# Binder Design on Ribosomal Protein bL17, Swap by Swap

The target is the large ribosomal subunit protein bL17 from unclassified Elusimicrobiota; the sequence used may be a single domain of it.

Target sequence: MIKNRGSRKLSVTSAHRRSLLRNLATSLFLHEKITTTLAKAKEVSGFSERLITVAGRKDVNAKRAVAKEISNKEVMKKLFEVLVPRYEGRKGGFTRIYKLGTRKGDRASTAIIQLLA

Starting binder, a minibinder: PSEDEEFERMLNENFSPEQRRIIRRLRELFRSGQLRAHADEIVALAAELNRLAAESGDFAIPPGFGPFDQLAEILAAEQ

Folding the sequences together gives this model.
């Protein structure tokens, strides 16, 4: 079992990647359409949809949980005042991913991820 | 509707004519499987799309390890 060496680099890489994921979600909520890699689009799709679901509770605990991930106050306001009402009564499927890459060889694929209307 | 029809609908509903033209060309180049042969064009199109997105504010190519930076690295490794 490979123990420590990868862990330390993965930890730094994971923190950087988590920060990037938060930035991507912030951009997605703000602009509603962003381009990124297919892999990151899939990650931010799940992450952003979870944030919308949590925000849908509208209580203080929901606001605290979302605030741990989204620090931009304008986006926080938009999330609770615009996006949550938009998806009320809907159980997921708030985002859609459109591939720009090849159908099969998607290792380098670029995608557009969009918040649905 | 087919994947292509849905993609076109998404473009027409959500992007400006200039953005749509660039996105369509990028998709065509990516789907061609000849990324290496078109790498300079892809980078130029991505830069133009980023400029247009910054002007419009309704679409973003977030900074950092963007999809086009990763594409350039993969293309270099494939050579």
């Amino acid at each position: 079992m490979i123990k420590n060496r990868g862990s330390r680099k993965l930890s730094v890489t994971s923190a950087h990647r988590r920060s990037l994921l938060r930035n991507l979600a912030t951009s997605l909520f703000l602009h509603e359409k962003i381009t990124t890699t297919l892999a990151k689009a899939k990650e931010v799709s799940g992450f952003s949809e979870r944030l919308i679901t949590v925000a849908g509770r509208k209580d203080v605990n929901a606001k605290r949980a979302v605030a741990k991930e989204i620090s931009n106050k304008e986006v926080m306001k938009k999330l609770f005042e615009v996006l949550v009402p938009r998806y009320e009564g809907r159980k997921g499927g708030f985002t859609r991913i459109y591939k720009l890459g090849t159908r099969k060889g998607d290792r380098a694929s670029t995608a557009i991820i969009q918040l649905l209307a | 509707p087919s994947e292509d029809e849905e993609f076109e609908r998404m473009l027409n509903e959500n992007f400006s004519p200039e953005q749509r033209r660039i996105i369509r060309r990028l998709r065509e180049l990516f789907r061609s499987g000849q990324l290496r042969a078109h790498a300079d064009e892809i980078v130029a199109l991505a830069a133009e799309l980023n400029r247009l997105a910054a002007e419009s504010g309704d679409f973003a190519i977030p900074p950092g390890f963007g999809p086009f930076d990763q594409l350039a690295e993969i293309l270099a490794a494939e050579q």

Every structure and every effect on binding described here was computed by a prediction model; none was measured in a laboratory.

## 1. L26M

In the L26M variant, the predicted bond with the target was about as strong as in the starting design, which was the current lead at this point. Binder residue 26 sits on helix 2, and neither the leucine nor the methionine made any lasting contact with the target. Both side chains are greasy and similar in size, so a neutral result is no surprise at a position that does not touch bL17. The starting design stayed in the lead.

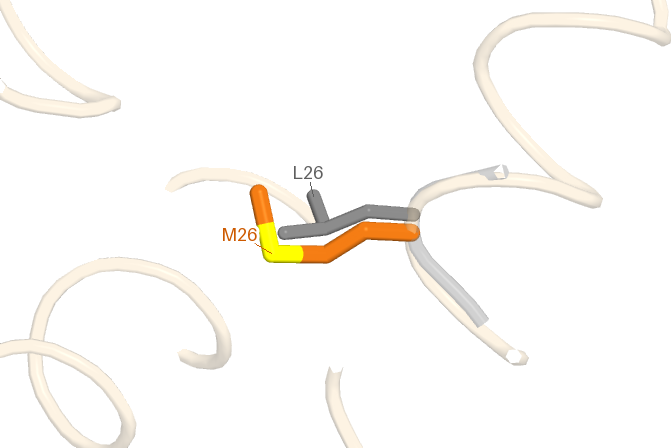
Close-up of L26M, with the old side chain in gray and the new one in orange; no target residue is close enough to be drawn. The close-ups each come from a single predicted structure, whose polar contacts are dashed; only those that persist from model to model count as bonds in the text.

## 2. N14S

The N14S variant showed improved predicted binding to the target. Binder residue 14 lies on helix 1, beside a strand of bL17. Before the swap, N14 made a hydrogen bond from its backbone to the target's K33, lay against K33, and made a further hydrogen bond to the target's Q114. S14 kept all of these. Serine is smaller than asparagine but still polar, which fits the bonds being retained, though the contacts do not show where the gain came from. S14 was carried forward, and this variant became the current lead.

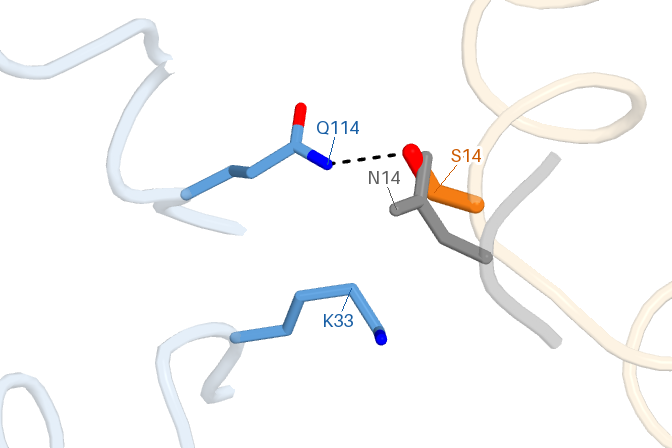
Close-up of N14S beside the target's K33 and Q114.

## 3. R27Y

With R27Y, the binder was expected to bind far less tightly than the current lead. On helix 2, the side chain of R27 had made a hydrogen bond to the backbone of the target's K99 and had rested against L100 in the neighboring loop. For Y27 the model settled on no reliable placement of the binder, so there are no new contacts to read. Tyrosine lacks arginine's positive charge and its long, flexible chain, and probably could not replace that pairing of a polar bond with packing. R27 was kept.

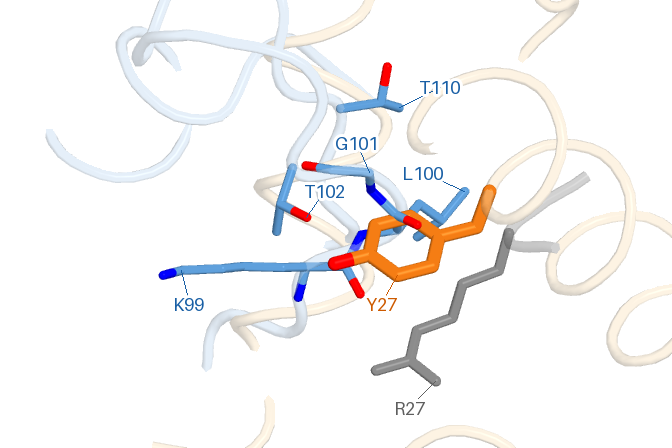
Close-up of R27Y, the variant laid onto the earlier design's pose, with the target's K99, L100, G101, T102 and T110.

## 4. F15Y

In the F15Y variant, the predicted bond with the target was far weaker than in the current lead. F15, in the loop after helix 1, had packed against the target's K33 and I112. Y15 still touched K33 but lost I112, and the whole binder shifted. Some contacts appeared elsewhere, including a salt bridge from the binder's E73 to the target's K40. Others vanished: I23 left I112, and the backbone hydrogen bonds from G57 to H31 and from D58 to K33 were gone. Tyrosine is phenylalanine plus a polar hydroxyl, which may sit poorly next to greasy I112. F15 stayed.

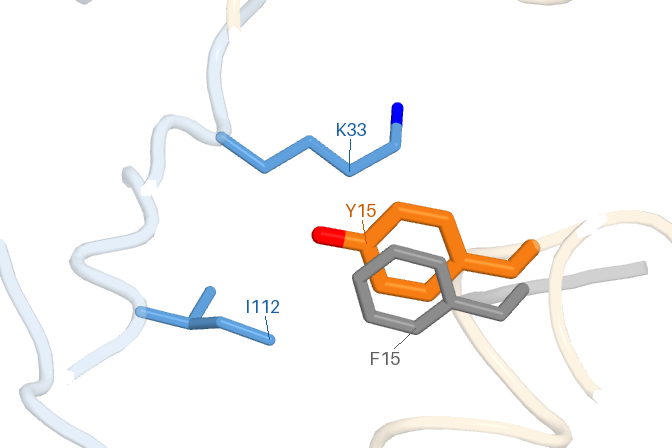
Close-up of F15Y near the target's K33 and I112.

## 5. F7P

The F7P variant showed reduced predicted binding to the target. F7, on helix 1, had lain across the target's Y98, K99 and L100, where a strand runs into a loop. P7 reached only Y98. The binder's M10 picked up contacts with R96 and Q114, and L11 picked up one with Y98, but these did not make up the difference. Proline is smaller, has no aromatic ring, and tends to disturb helices, so lost packing is a likely part of the cause. The current lead kept F7.

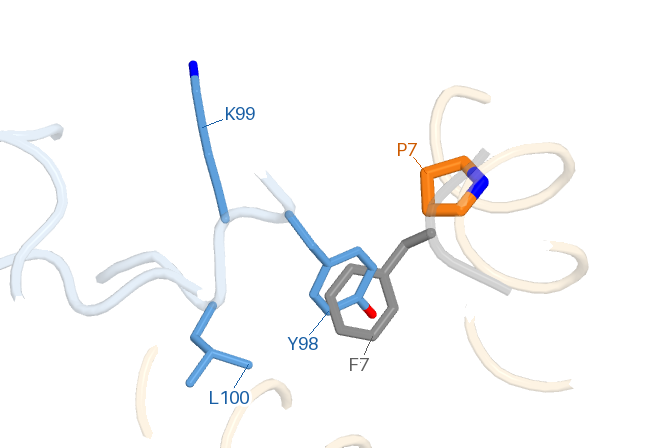
Close-up of F7P with the target's Y98, K99 and L100.

## 6. F30M

With F30M, the binder was expected to bind far more tightly than the current lead. F30 sits on helix 2 and had packed against the target's L100 and T110. M30 rested on G101 instead, in the same target loop as L100. Methionine is greasy like phenylalanine, but slimmer and more flexible, and may fit this loop with less strain. The listed contacts alone do not account for so large a gain. M30 was carried forward alongside S14, and this variant became the current lead.

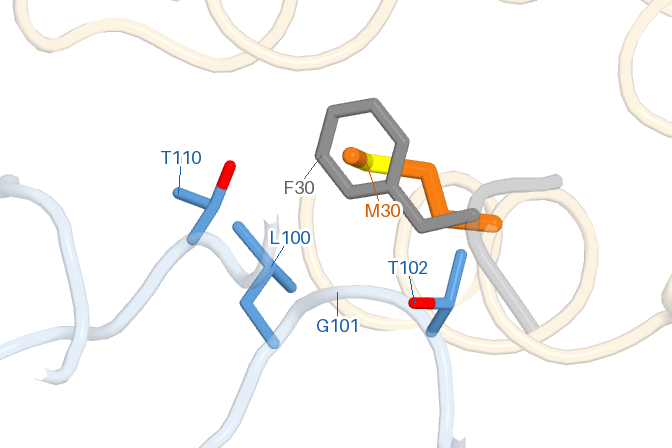
Close-up of F30M with the target's L100, G101, T102 and T110.

## 7. D58N

In the D58N variant, the predicted bond with the target was far weaker than in the current lead. D58, in the loop before helix 4, had bonded to the target's K33 twice over: a hydrogen bond from its backbone and a salt bridge from its side chain. N58 kept the backbone bond but, having no charge, could not form the salt bridge. Farther away, the binder's R31 lost its contact with R103, while M30 gained one with L100. Losing the charge opposite K33 is the likeliest reason for the drop. D58 was retained.

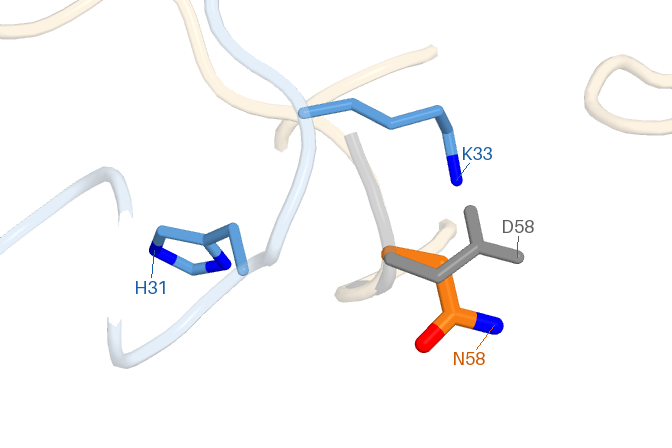
Close-up of D58N with the target's H31 and K33.

## 8. M10F

The M10F variant showed far weaker predicted binding to the target. M10, on helix 1, had packed against Y98 alone. F10 touched more of bL17: K33, Y98, I112 and Q114. M30 and P67 of the binder also gained contacts, while F65 lost the hydrogen bond from its backbone to the target's T35. More contact therefore did not mean a better prediction. The stiffer, bulkier ring may have crowded this spot, but the contacts do not settle it. M10 remained in the current lead.

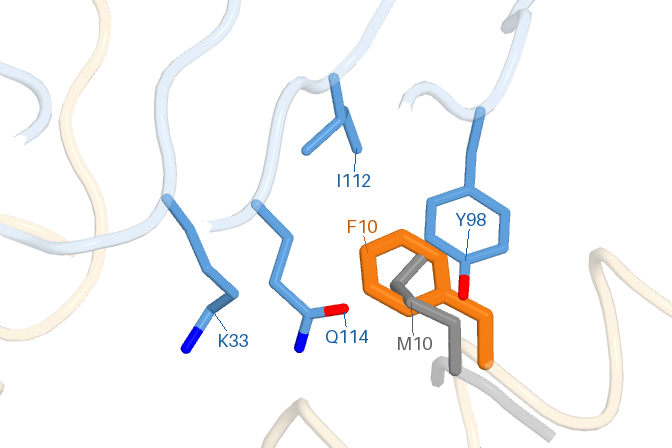
Close-up of M10F with the target's K33, Y98, I112 and Q114.

## 9. I74E

With I74E, the binder was expected to bind far less tightly than the current lead. I74, on helix 4, had packed against the target's A108. E74 lost that and made only a faint contact with R107. Elsewhere, the binder's F65 gave up its backbone hydrogen bond to T35 and its packing on T36 and T37. Trading a greasy side chain for a charged one beside a small, nonpolar alanine probably cost more than the nearby positive charge of R107 could repay. I74 was kept.

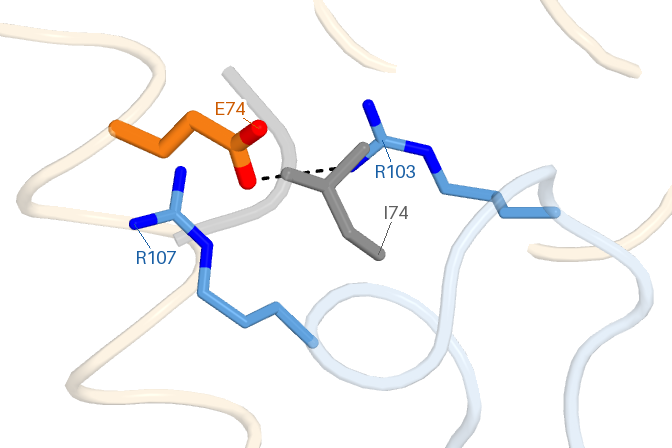
Close-up of I74E, the old binder laid onto the new pose, with the target's R103 and R107.

## 10. Q70E

In the Q70E variant, the predicted bond with the target was far weaker than in the current lead. Q70, one turn before I74 on helix 4, had packed against the target's T110. E70 had only loose contacts with T37, R107 and A108. The binder's F65 again lost its backbone bond to T35, and R31 lost its packing on R103. Glutamate is close to glutamine in size but carries a negative charge, so the charge itself seems unwelcome here, even with R107 in reach. The current lead went on with Q70.

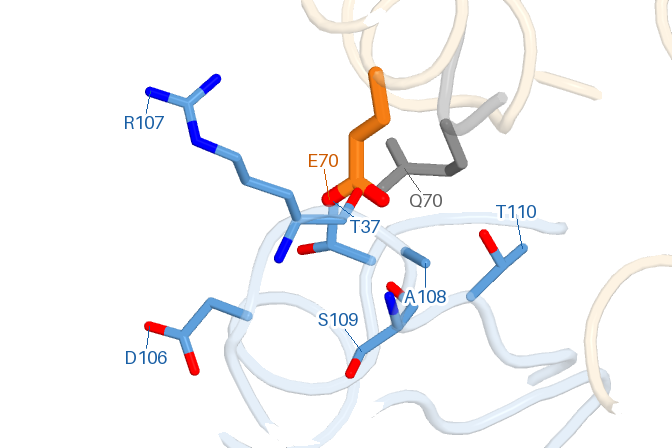
Close-up of Q70E with the target's T37, D106, R107, A108, S109 and T110.

## 11. F65K

The F65K variant showed far weaker predicted binding to the target. F65, in the loop leading into helix 4, had been one of the binder's best-connected residues. Its ring packed among the target's L20, L24, T36, T37 and K40, and its backbone made a hydrogen bond to T35. K65 held none of these steadily. Lysine puts a positive charge where a greasy ring had been, and the target's own K40 is close by, so both lost packing and charge repulsion may have contributed. F65 was retained.

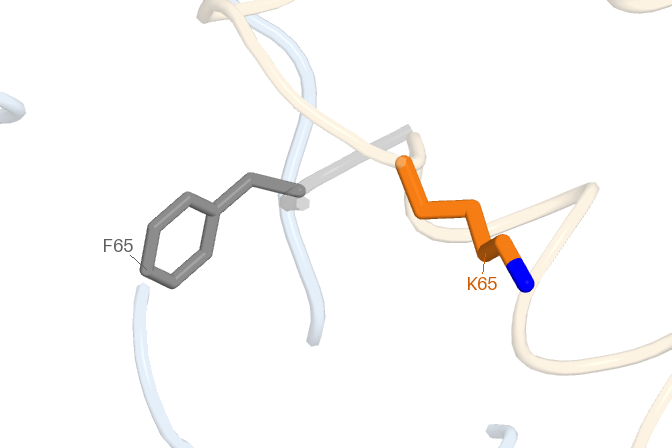
Close-up of F65K, the old binder laid onto the new pose; no target residue is close enough to be drawn.

## 12. Q70M

With Q70M, the binder was expected to bind less tightly than the current lead. This swap returned to position 70 on helix 4, where Q70 packed against the target's T110. M70 made only light contact with T35 and T110. M30 and E73 of the binder gained contacts, but F65 lost its backbone bond to T35. Methionine is about as long as glutamine but cannot make hydrogen bonds as an amide can. Together with Q70E, this suggests that the position prefers a side chain that is polar yet uncharged. Q70 stayed.

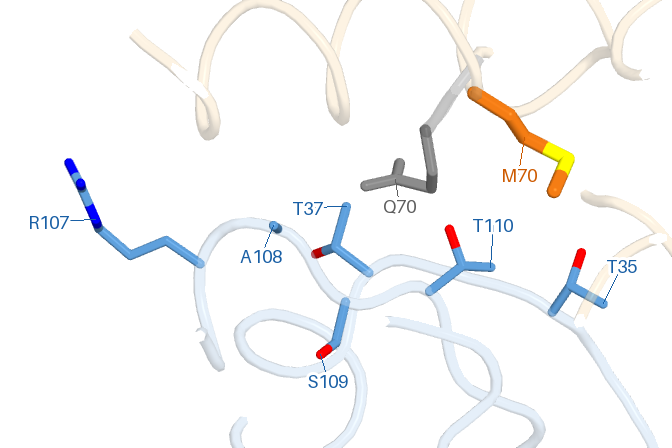
Close-up of Q70M with the target's T35, T37, R107, A108, S109 and T110.

## 13. P62W

In the P62W variant, the predicted bond with the target was far weaker than in the current lead. P62, in the loop between D58 and F65, had nestled against the target's L24 and I34. W62 lost both and leaned on T35 instead. The neighboring F65 also lost its packing on L24 and T37 and its backbone bond to T35. Tryptophan is greasy enough for this surface but much larger than proline, so it was probably too bulky for the space. P62 was kept.

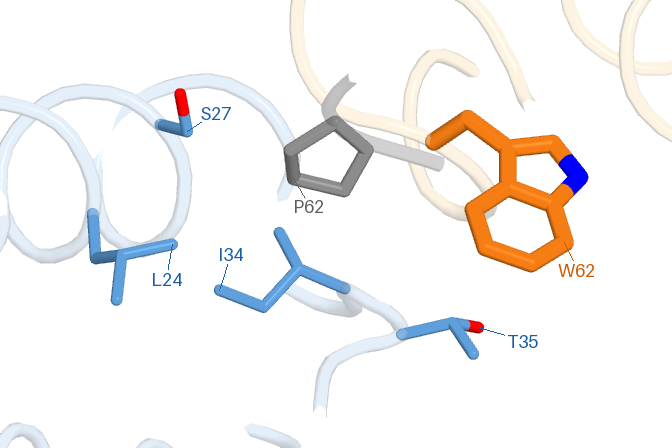
Close-up of P62W with the target's L24, S27, I34 and T35.

## 14. F7K

The F7K variant showed far weaker predicted binding to the target. In the current lead, F7 on helix 1 still covered the target's Y98, K99 and L100. With K7, the model gave no dependable placement of the binder, so no new contacts can be described. Lysine swaps an aromatic ring for a positive charge, and the target's K99 is positive too, so lost packing and repulsion are both plausible causes. The current lead held on to F7.

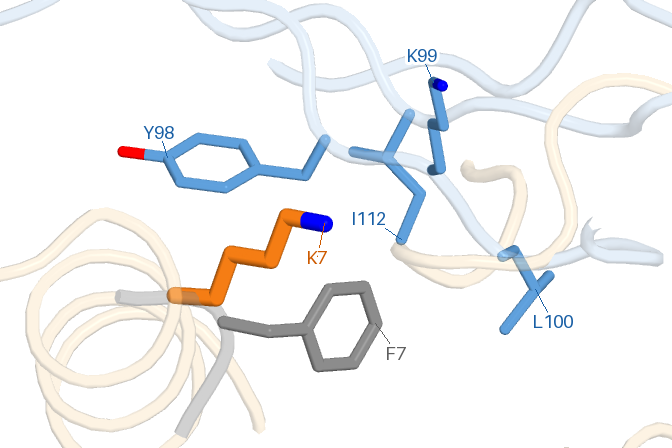
Close-up of F7K, the variant laid onto the earlier design's pose, with the target's Y98, K99, L100 and I112.

## 15. E6R

With E6R, the binder was expected to bind far less tightly than the current lead. E6, near the start of helix 1, had touched the target's R96 and Y98 only lightly. R6 brought a positive charge close to the positive R96. The binder's R31 also lost its contact with R103, while M30 gained one with L100. Repulsion between R6 and R96 is the simplest explanation. E6 was left in place.

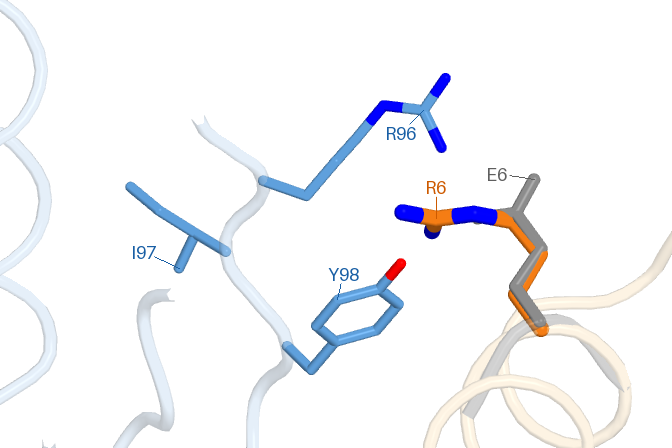
Close-up of E6R with the target's R96, I97 and Y98.

## 16. F15D

In the F15D variant, the predicted bond with the target was far weaker than in the current lead. F15 had packed against the target's K33 and I112 from the loop after helix 1. D15 made no lasting contact, and the binder settled in a different pose. Aspartate is small and charged, so it could not replace the greasy ring against I112, and the positive K33 nearby did not rescue it. As with F15Y, added polarity appears to be a poor match here. F15 was retained.

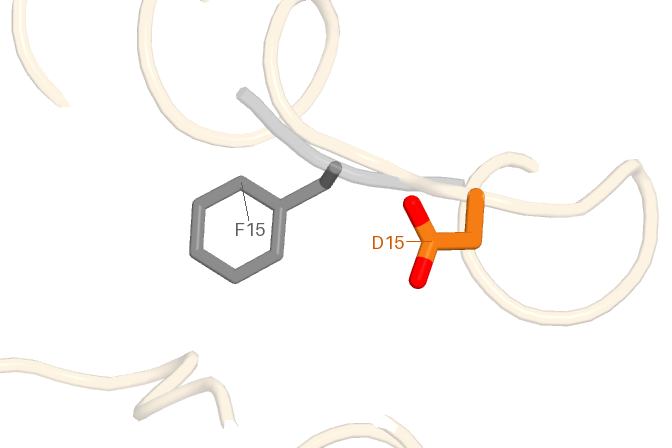
Close-up of F15D, the old binder laid onto the new pose; no target residue is close enough to be drawn.

## 17. E6D

The E6D variant showed essentially unchanged predicted binding to the target. E6 had brushed R96 and Y98; the shorter D6 brushed only Y98, while the binder's M30 gained a contact with L100. Aspartate keeps the negative charge that E6R had reversed, which may be why this swap cost nothing. With no gain to carry forward, the current lead kept E6.

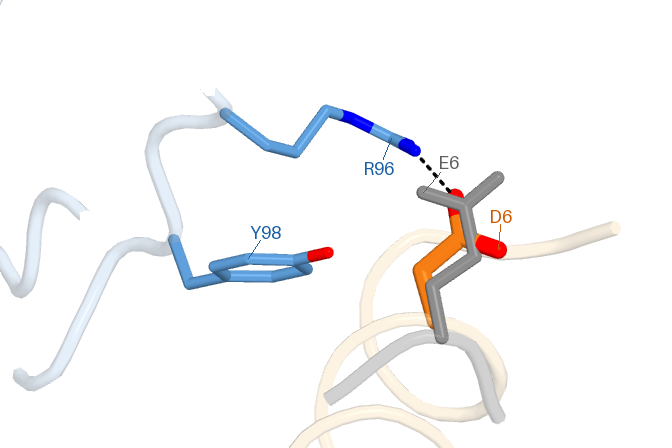
Close-up of E6D with the target's R96 and Y98.

## 18. D58A

With D58A, the binder was expected to bind far less tightly than the current lead. D58 had held the target's K33 with a backbone hydrogen bond and a side-chain salt bridge. A58 lost both, keeping only faint contact with H31 and K33. F65 also lost its backbone bond to T35, and Q70 its packing on T110. Alanine has no charge to offer K33, and neither had asparagine in D58N, so the two results point the same way. D58 was kept.

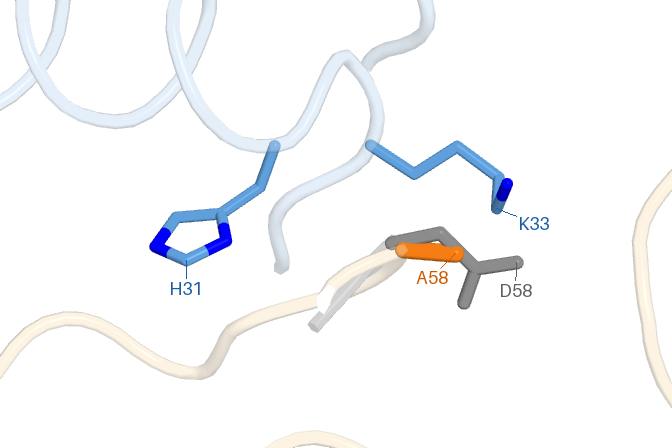
Close-up of D58A with the target's H31 and K33.

## 19. R31M

In the R31M variant, the predicted bond with the target was about as strong as in the current lead. R31, on helix 2, had packed against the target's R103 despite their matching positive charges. M31 removed that clash of charges and spread over K99, G101, T102 and R103. F65 and Q70 of the binder gained hydrogen bonds, but I23 lost its packing on I112. The gains and the loss may have roughly cancelled out. R31 stayed.

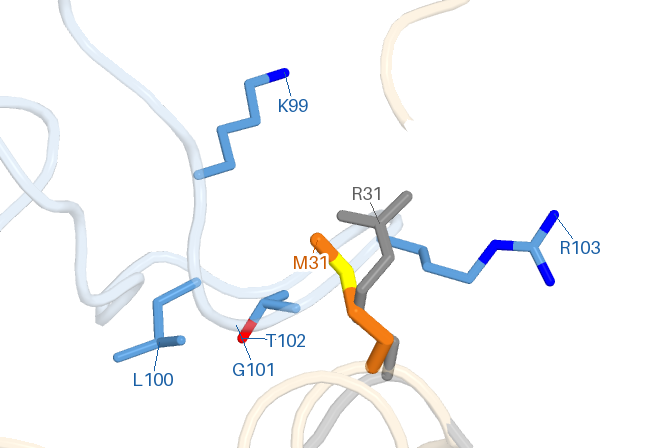
Close-up of R31M with the target's K99, L100, G101, T102 and R103.

## The resulting design

The best design overall was the one reached with F30M. It differs from the starting binder by two swaps, N14S and F30M, and was predicted to bind far more tightly than that starting point.

Final binder: PSEDEEFERMLNESFSPEQRRIIRRLRELMRSGQLRAHADEIVALAAELNRLAAESGDFAIPPGFGPFDQLAEILAAEQ

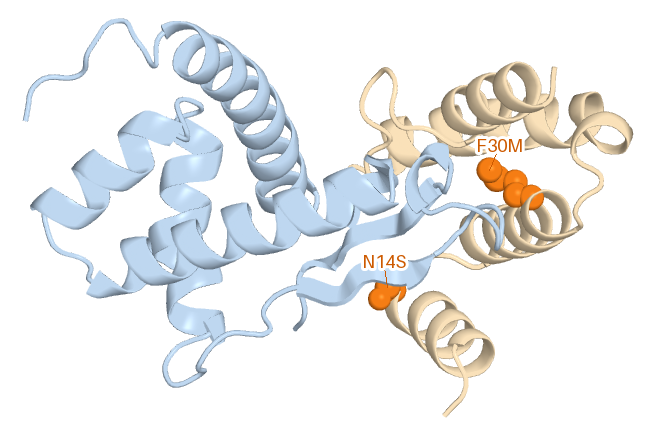
The whole final complex, with the target in pale blue, the binder in pale orange, and the side chains that differ from the start as orange spheres.

## What this target wants from a binder

The predictions favor greasy side chains at several binder positions. F7 against Y98, K99 and L100, F15 against K33 and I112, and F65 among L20, L24, T36, T37 and K40 all did better as phenylalanine than as anything tried in their place. I74 should stay greasy beside A108; glutamate there was costly.

Shape matters as well as greasiness. At position 30, methionine was strongly preferred to phenylalanine near the G101 loop, yet at position 10 phenylalanine did much worse than methionine. P62 also suited its place by L24 and I34 better than tryptophan did. Larger side chains are therefore not a safe default, even when they add contacts.

Charge should answer the target's many positive residues. D58 opposite K33 looks essential, since both uncharged replacements did far worse. Near R96, position 6 tolerated either acidic residue but not arginine. A negative charge is no cure-all, however: it failed at positions 15, 70 and 74.

For polar positions, the predictions favor serine at 14, arginine at 27 and glutamine at 70, though only one alternative was tried at 27. Positions 26 and 31 accepted methionine with little change, which makes them reasonable places to vary for other purposes.

Above all, avoid putting positive charge near R96, K99 or K40, polar groups against I112, and bulk where a small side chain already fits.